The target is a protease complex subunit PrcB family protein from a Clostridiales bacterium, possibly a single domain of it.

Target sequence: MRKSTHCAPSVINCGARKGCRRVPEVPELEFRSISIFQAPPQVERMVQQQRKEEGAAVYVSDDAVYIVVARGEKPTGGYGIKVVDIKEEGGDFDVHVEYSDPKPGQMVAQVVTHPFAVVKADLKDISRDTSFRFYIDGNRSWVHTARYLGE

Starting minibinder sequence: SERLHRMNMLELLKIINMYAQNDEVANEVAKRLPDRLKEEGLKFEVYEKDGEPILEVEDIDKLKEIIKEILRNL

All structures and binding effects described here are computed, and none has been measured.

What does Lys43Asp do in a loop of the binder?

Prediction: The substitution is predicted to be tolerated. Neither lysine nor aspartate makes a lasting contact with the target, which probably explains why reversing the charge matters so little. The starting design remains the parent sequence, the one against which each variant is judged.

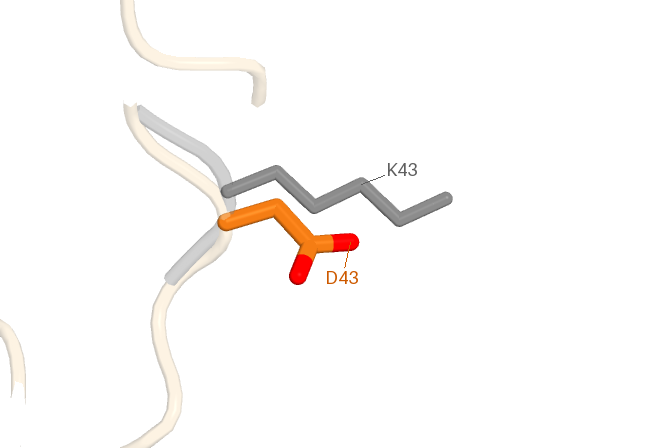
Lys43Asp, with no target residue near enough to draw; close-ups show the old side chain in gray, the new one in orange and target residues in blue. Here and below, any dashes link polar atoms that lie close in one sampled model; some don't hold up in repeat predictions, and the text doesn't count them.

How does Arg72Ile, in the binder's third helix, affect binding?

Prediction: Predicted affinity is lower, so arginine stays. Both residues lie against the target's Phe37 and hydrogen-bond to its Gln38 through their backbone, so the contacts do not explain the loss. A short, β-branched side chain may suit this helical position less well than a long, flexible one.

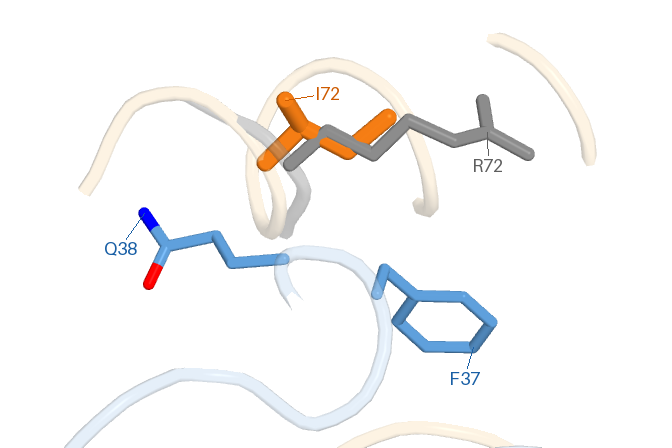
Arg72Ile beside the target's Phe37 and Gln38.

What happens with Lys68Arg, one turn earlier in that helix?

Prediction: This variant is expected to hurt and is set aside. Arginine keeps both the positive charge and lysine's contact with the target's Phe37. Its broader guanidinium tip may be harder to accommodate, although no change in contacts shows this.

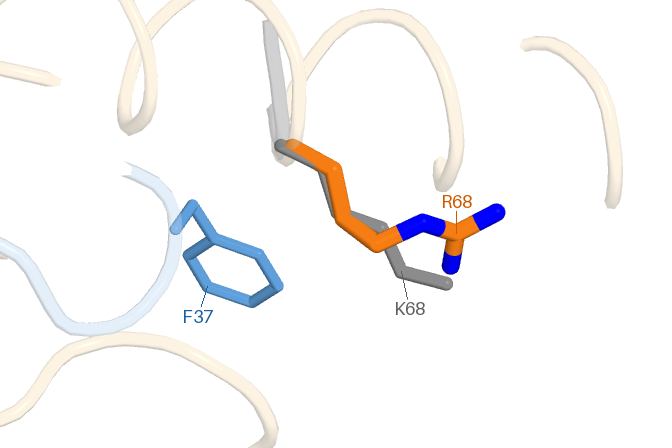
Lys68Arg beside the target's Phe37.

What is the effect of Gln21Ala, in the loop between the binder's first two helices?

Prediction: It is predicted to be damaging. The glutamine side chain hydrogen-bonds to the backbone of the target's Ile34 and Ile36, which a methyl group cannot do. Alanine retains the backbone-to-backbone hydrogen bond and the packing with the target's Phe116. Nearby, the binder's Asn17 gains a backbone hydrogen bond to the target's Arg51 but loses contact with its Val111. The missing amide is the likeliest cause of the decline, and Gln21 is kept.

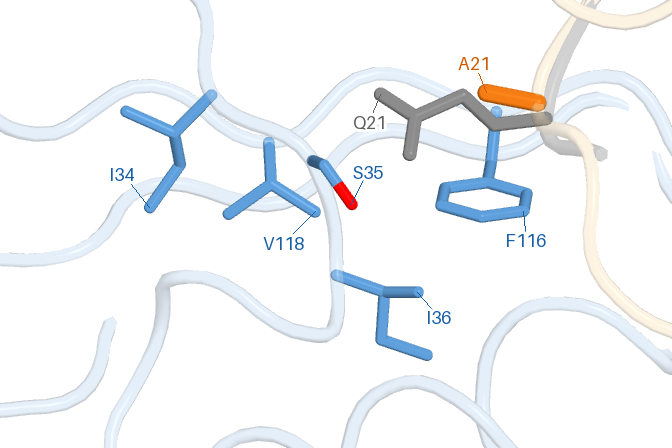
Gln21Ala among the target's Ile34, Ser35, Ile36, Phe116 and Val118.

How does the binder fare with Arg72Phe?

Prediction: Phenylalanine is expected to hurt, and the parent sequence is unchanged. Like arginine, it rests against the target's Phe37 and makes the backbone hydrogen bond to Gln38. Aromatic rings often pair well, but arginine can also lie along a ring while offering a charged, water-friendly tip. That may be preferable here, though the contacts leave the reason open.

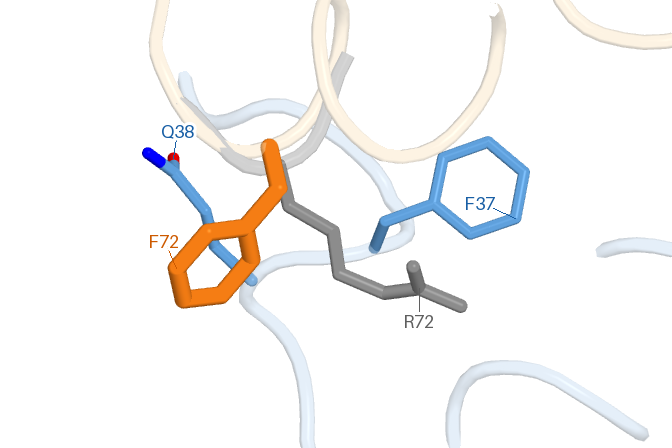
Arg72Phe beside the target's Phe37 and Gln38.

What does Val25Glu do in the binder's second helix?

Prediction: The substitution is predicted to be advantageous. Valine has no consistent contact with the target, whereas the longer glutamate just grazes the target's Ser35. So faint a contact is an incomplete explanation, and replacing a β-branched residue with one better suited to a helix may also contribute. This variant becomes the parent sequence.

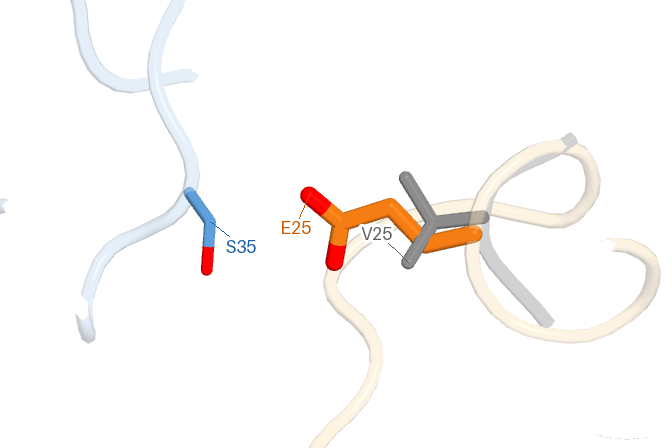
Val25Glu beside the target's Ser35.

What follows from Ala20Pro+Arg72Gly, in the binder's first loop and third helix?

Prediction: Predicted affinity is much lower. In the current parent sequence, the backbone of Ala20 hydrogen-bonds to the target's Arg51. Proline, which restricts the backbone and lacks an amide hydrogen, loses that bond and only brushes the target's Arg51, His114 and Phe116.

Arg72 here lies against the target's Phe37, bonds to that residue's backbone through its side chain, and bonds to Gln38 through its own backbone. Glycine keeps only faint contact with the target's Ser35, Phe37 and Gln38. The binder's Leu10 also loses contact with the target's Val111. Either substitution could account for the large decline, and neither is carried forward.

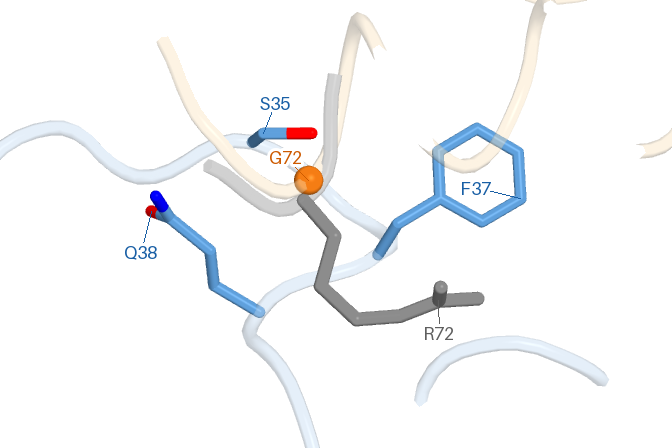
The Arg72Gly substitution near the target's Ser35, Phe37 and Gln38.

What is the outcome of Arg72Tyr?

Prediction: Tyrosine is predicted to be damaging, so Arg72 remains. The ring lies against the target's Phe37 and Gln38, and the backbone hydrogen bond to Gln38 survives, but arginine's side-chain bond to the Phe37 backbone is gone. Taken with isoleucine and phenylalanine, this suggests that covering Phe37 is not enough and that arginine's flexibility or polar tip matters.

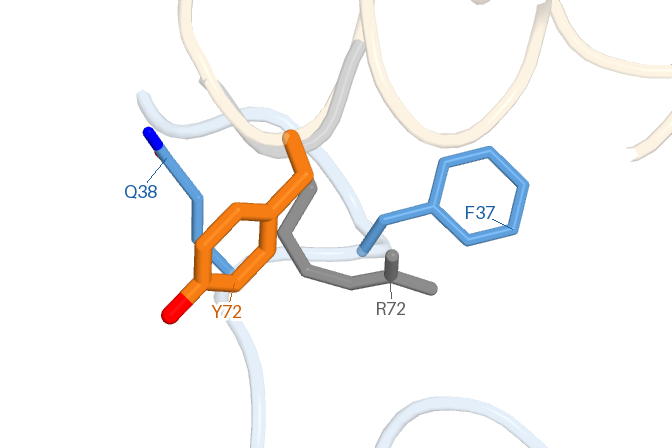
Arg72Tyr beside the target's Phe37 and Gln38.

How does Gln21Asn, which shortens the side chain by one carbon, change the interface?

Prediction: It is expected to hurt, and glutamine is retained. Asparagine still hydrogen-bonds to the backbone of the target's Ile34 and Ile36 and keeps the same interactions with Phe116. The changes appear elsewhere: the binder's Asn17 loses contact with the target's Thr113, and the backbones of the binder's Ala20 and Leu71 lose their hydrogen bonds to the target's Arg51 and Ser35, respectively. The binder's Glu25 settles more firmly against that serine. A shorter amide may reach its partners only by shifting the binder, so this position seems to need glutamine's length as well as its chemistry.

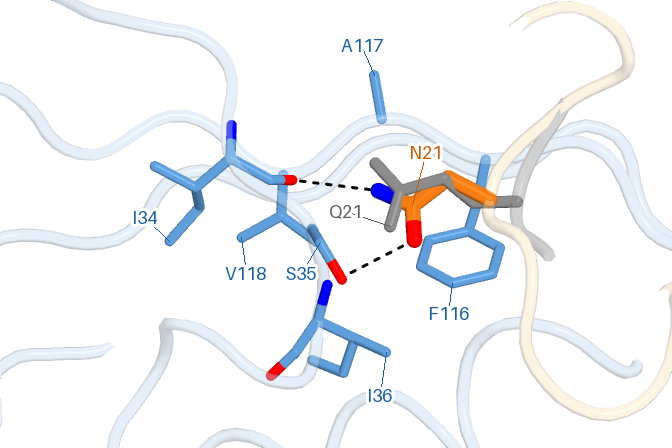
Gln21Asn among the target's Ile34, Ser35, Ile36, Phe116, Ala117 and Val118.

What does Asn17Tyr+Leu42Ile do, in the binder's first helix and one of its loops?

Prediction: Predicted affinity is higher, and both substitutions enter the parent sequence. Asn17 lies against the target's Val111 and Thr113 and makes a backbone hydrogen bond to Arg51. Tyrosine preserves these contacts and extends to the target's Ala109, plausibly because a broad ring covers this stretch of small side chains more fully. The binder's Ala20 loses its backbone bond to Arg51. Position 42 makes no lasting target contact as either leucine or isoleucine. Tyrosine is therefore the more obvious candidate for the gain, but no variant separates the two substitutions.

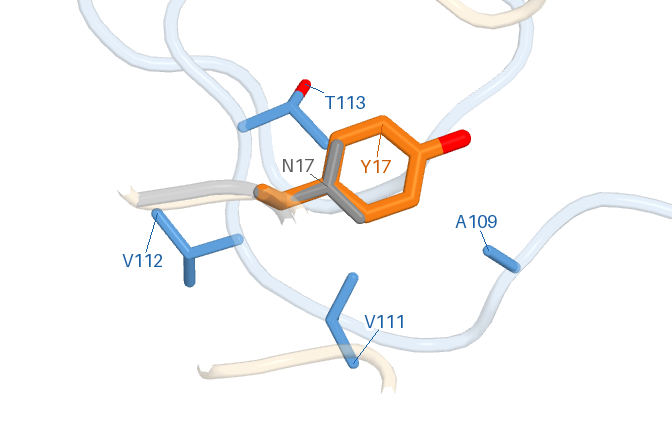
The Asn17Tyr substitution beside the target's Ala109, Val111, Val112 and Thr113.

What happens when the binder carries Glu25Leu?

Prediction: Leucine is expected to help, and this variant becomes the parent sequence. Where glutamate only skims the target's Ser35, leucine sits firmly against it. The gain comes despite the loss of backbone hydrogen bonds from the binder's Tyr17 to the target's Arg51 and from the binder's Arg72 to the target's Gln38. Across valine, glutamate and leucine, the predictions improve as contact with Ser35 grows, suggesting that reach and close packing count for more than charge.

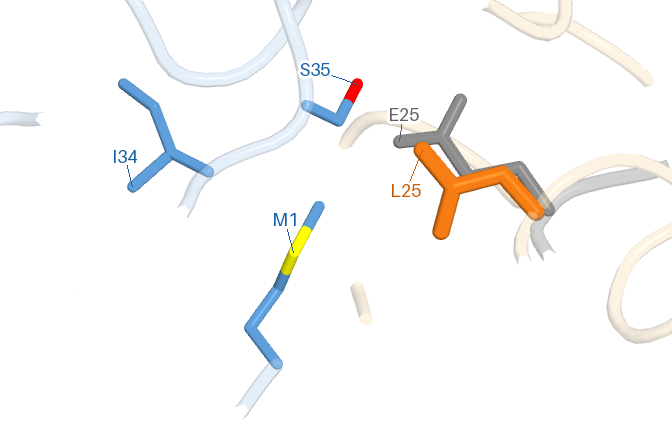
Glu25Leu near the target's Met1, Ile34 and Ser35.

Does Leu74Ile, at the binder's C-terminus, change predicted binding?

Prediction: The substitution is predicted to be tolerated, with no clear gain, so leucine stays. Leu74 lightly touches the target's Ser35 and Gln38, while isoleucine makes a backbone hydrogen bond to Gln38. Chain ends tend to be mobile and exposed to water, which may make such a bond worth little.

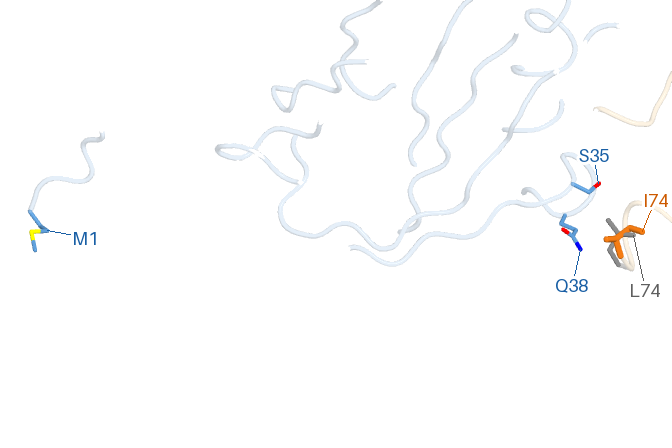
Leu74Ile near the target's Met1, Ser35 and Gln38.

What does Leu71Ile do within the binder's third helix?

Prediction: Predicted affinity falls, and the variant is dropped. Both isomers lie against the target's Phe37 and make a backbone hydrogen bond to Ser35. With isoleucine, however, the binder's Leu25 loses its packing against Ser35, while the binder's Arg72 regains its backbone bond to the target's Gln38. Branching closer to the backbone may alter how the helices sit together, giving up useful packing for a less valuable hydrogen bond.

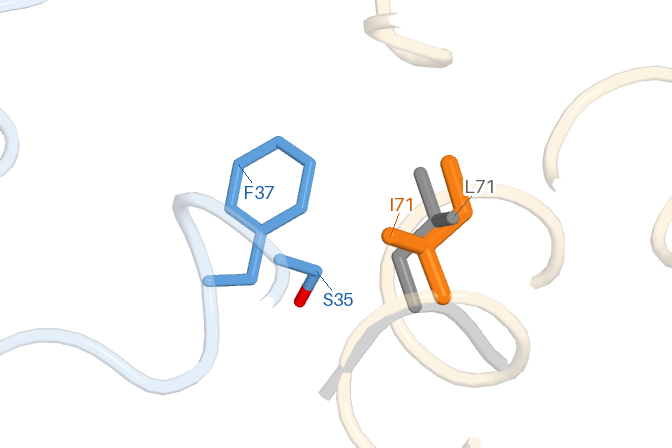
Leu71Ile beside the target's Ser35 and Phe37.

How does Lys68Ser affect the complex?

Prediction: Predicted affinity is about the same, and lysine is kept. Serine still contacts the target's Phe37, so neither a long side chain nor a positive charge appears necessary. Together with the earlier arginine variant, this suggests that position 68 accepts a smaller residue more readily than a bulkier one.

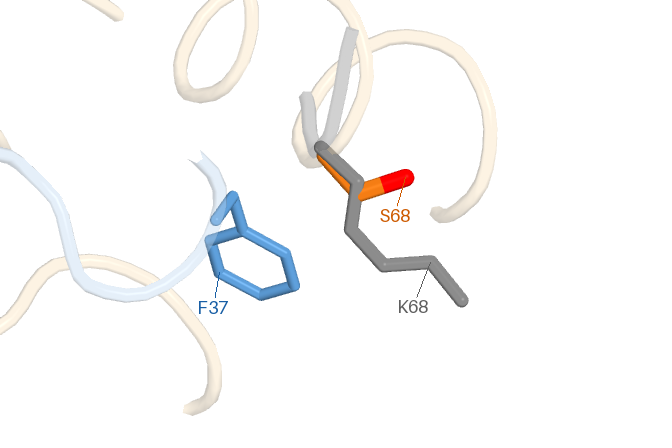
Lys68Ser beside the target's Phe37.

What is the effect of Leu13Tyr in the binder's first helix?

Prediction: This substitution is predicted to be damaging and is not adopted. Leucine sits at the fringe of the target's Ala109 and Val111, whereas tyrosine makes no persistent target contact. The lost contacts are faint, so the cost may also involve fitting a large ring into the binder's own structure.

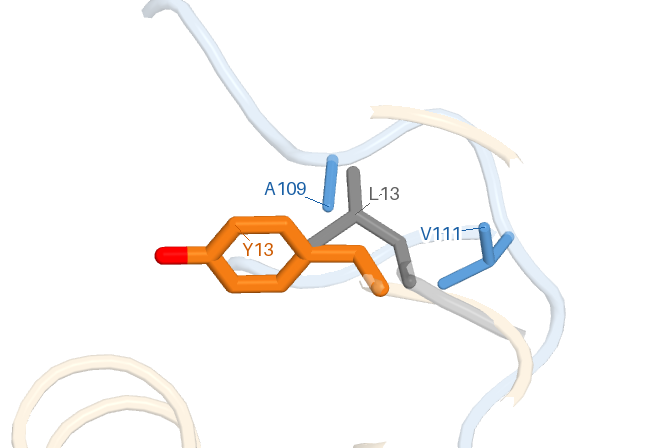
Leu13Tyr near the target's Ala109 and Val111.

What does Met18Asn do, further along the same helix?

Prediction: Asparagine is expected to make little difference, and Met18 stays. Both residues hydrogen-bond to the target's Arg51 through their backbone. Because that bond does not use the binder's side chain, it can plausibly survive a switch from nonpolar to polar.

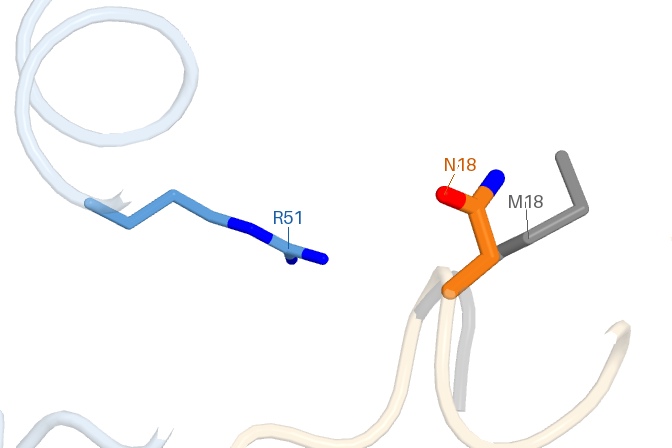
Met18Asn beside the target's Arg51.

How does the binder respond to Asp23Thr+Leu71Met, in its second and third helices?

Prediction: The pair is expected to hurt severely, and the parent sequence stands. Asp23 nestles against the target's Gly77 and hydrogen-bonds to the backbone of Gly78, in a loop where the absence of side chains leaves the backbone accessible. Threonine keeps the bond but loses the Gly77 contact. Methionine, like Leu71, touches the target's Phe37 and makes a backbone bond to Ser35.

Elsewhere, the binder's Tyr17 loses contact with the target's Ala109, and the binder's Leu25 with the target's Ser35. New backbone bonds from the binder's Arg72 and Leu74 to the target's Gln38 evidently do not compensate. The loss at Leu25 echoes Leu71Ile, but the large decline cannot be assigned to either substitution alone.

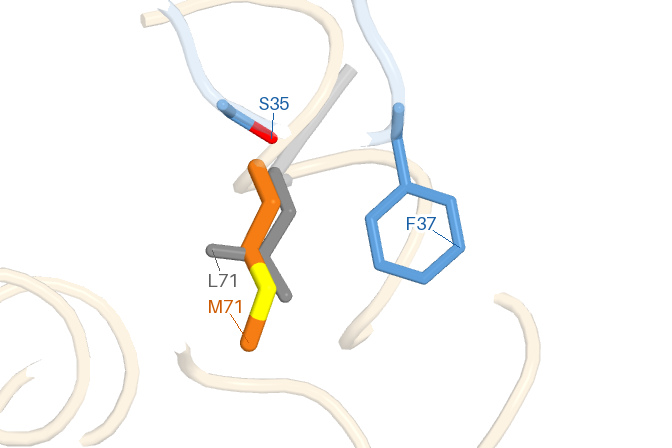
The Leu71Met substitution beside the target's Ser35 and Phe37.

What does Lys14Arg do in the binder's first helix?

Prediction: It is predicted to be tolerated, and lysine is retained. Both side chains lie against the target's Val111, probably through their hydrocarbon stems, so the form of the charged tip seems to matter little.

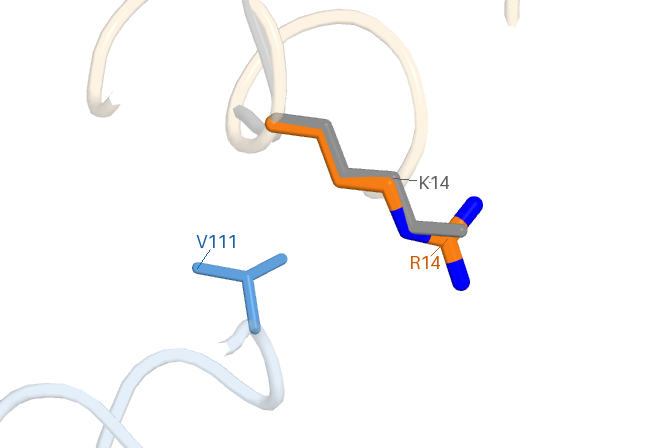
Lys14Arg beside the target's Val111.

Which design comes out best overall?

Prediction: The best differs from the start by Asn17Tyr+Val25Leu+Leu42Ile. Its predicted affinity is much higher than that of the starting design, and its interface is modelled with confidence.

Final sequence: SERLHRMNMLELLKIIYMYAQNDELANEVAKRLPDRLKEEGIKFEVYEKDGEPILEVEDIDKLKEIIKEILRNL

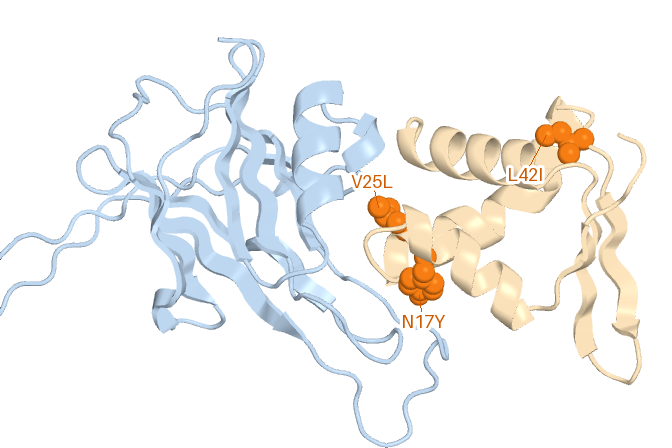
The final complex, with the target in pale blue, the binder in pale orange and the side chains that differ from the start as orange spheres.

What does this target want from a binder?

The predictions favor glutamine at binder position 21, long enough to bond to the backbone of the target's Ile34 and Ile36 while lying against Phe116. Beside it, Asp23 meets the target's Gly77 and Gly78, and position 25 does best with leucine against the target's Ser35. The binder's Leu10, Lys14 and Tyr17 cover the target's Val111, with the tyrosine also reaching Ala109 and Thr113, although its predicted benefit is seen only alongside Leu42Ile.

The target's Phe37 is surrounded by the binder's Tyr19, Lys68, Leu71 and Arg72. Here the predictions favor leucine over isoleucine at 71, arginine over isoleucine or aromatic rings at 72, and lysine or serine over arginine at 68. Binder positions 14, 18, 43 and 74 accept the substitutions tried. The predictions argue against shortening Gln21, placing tyrosine at 13, and introducing either Ala20Pro+Arg72Gly or Asp23Thr+Leu71Met. They also disfavor trading the packing against the target's Ser35 for extra backbone hydrogen bonds to its Gln38.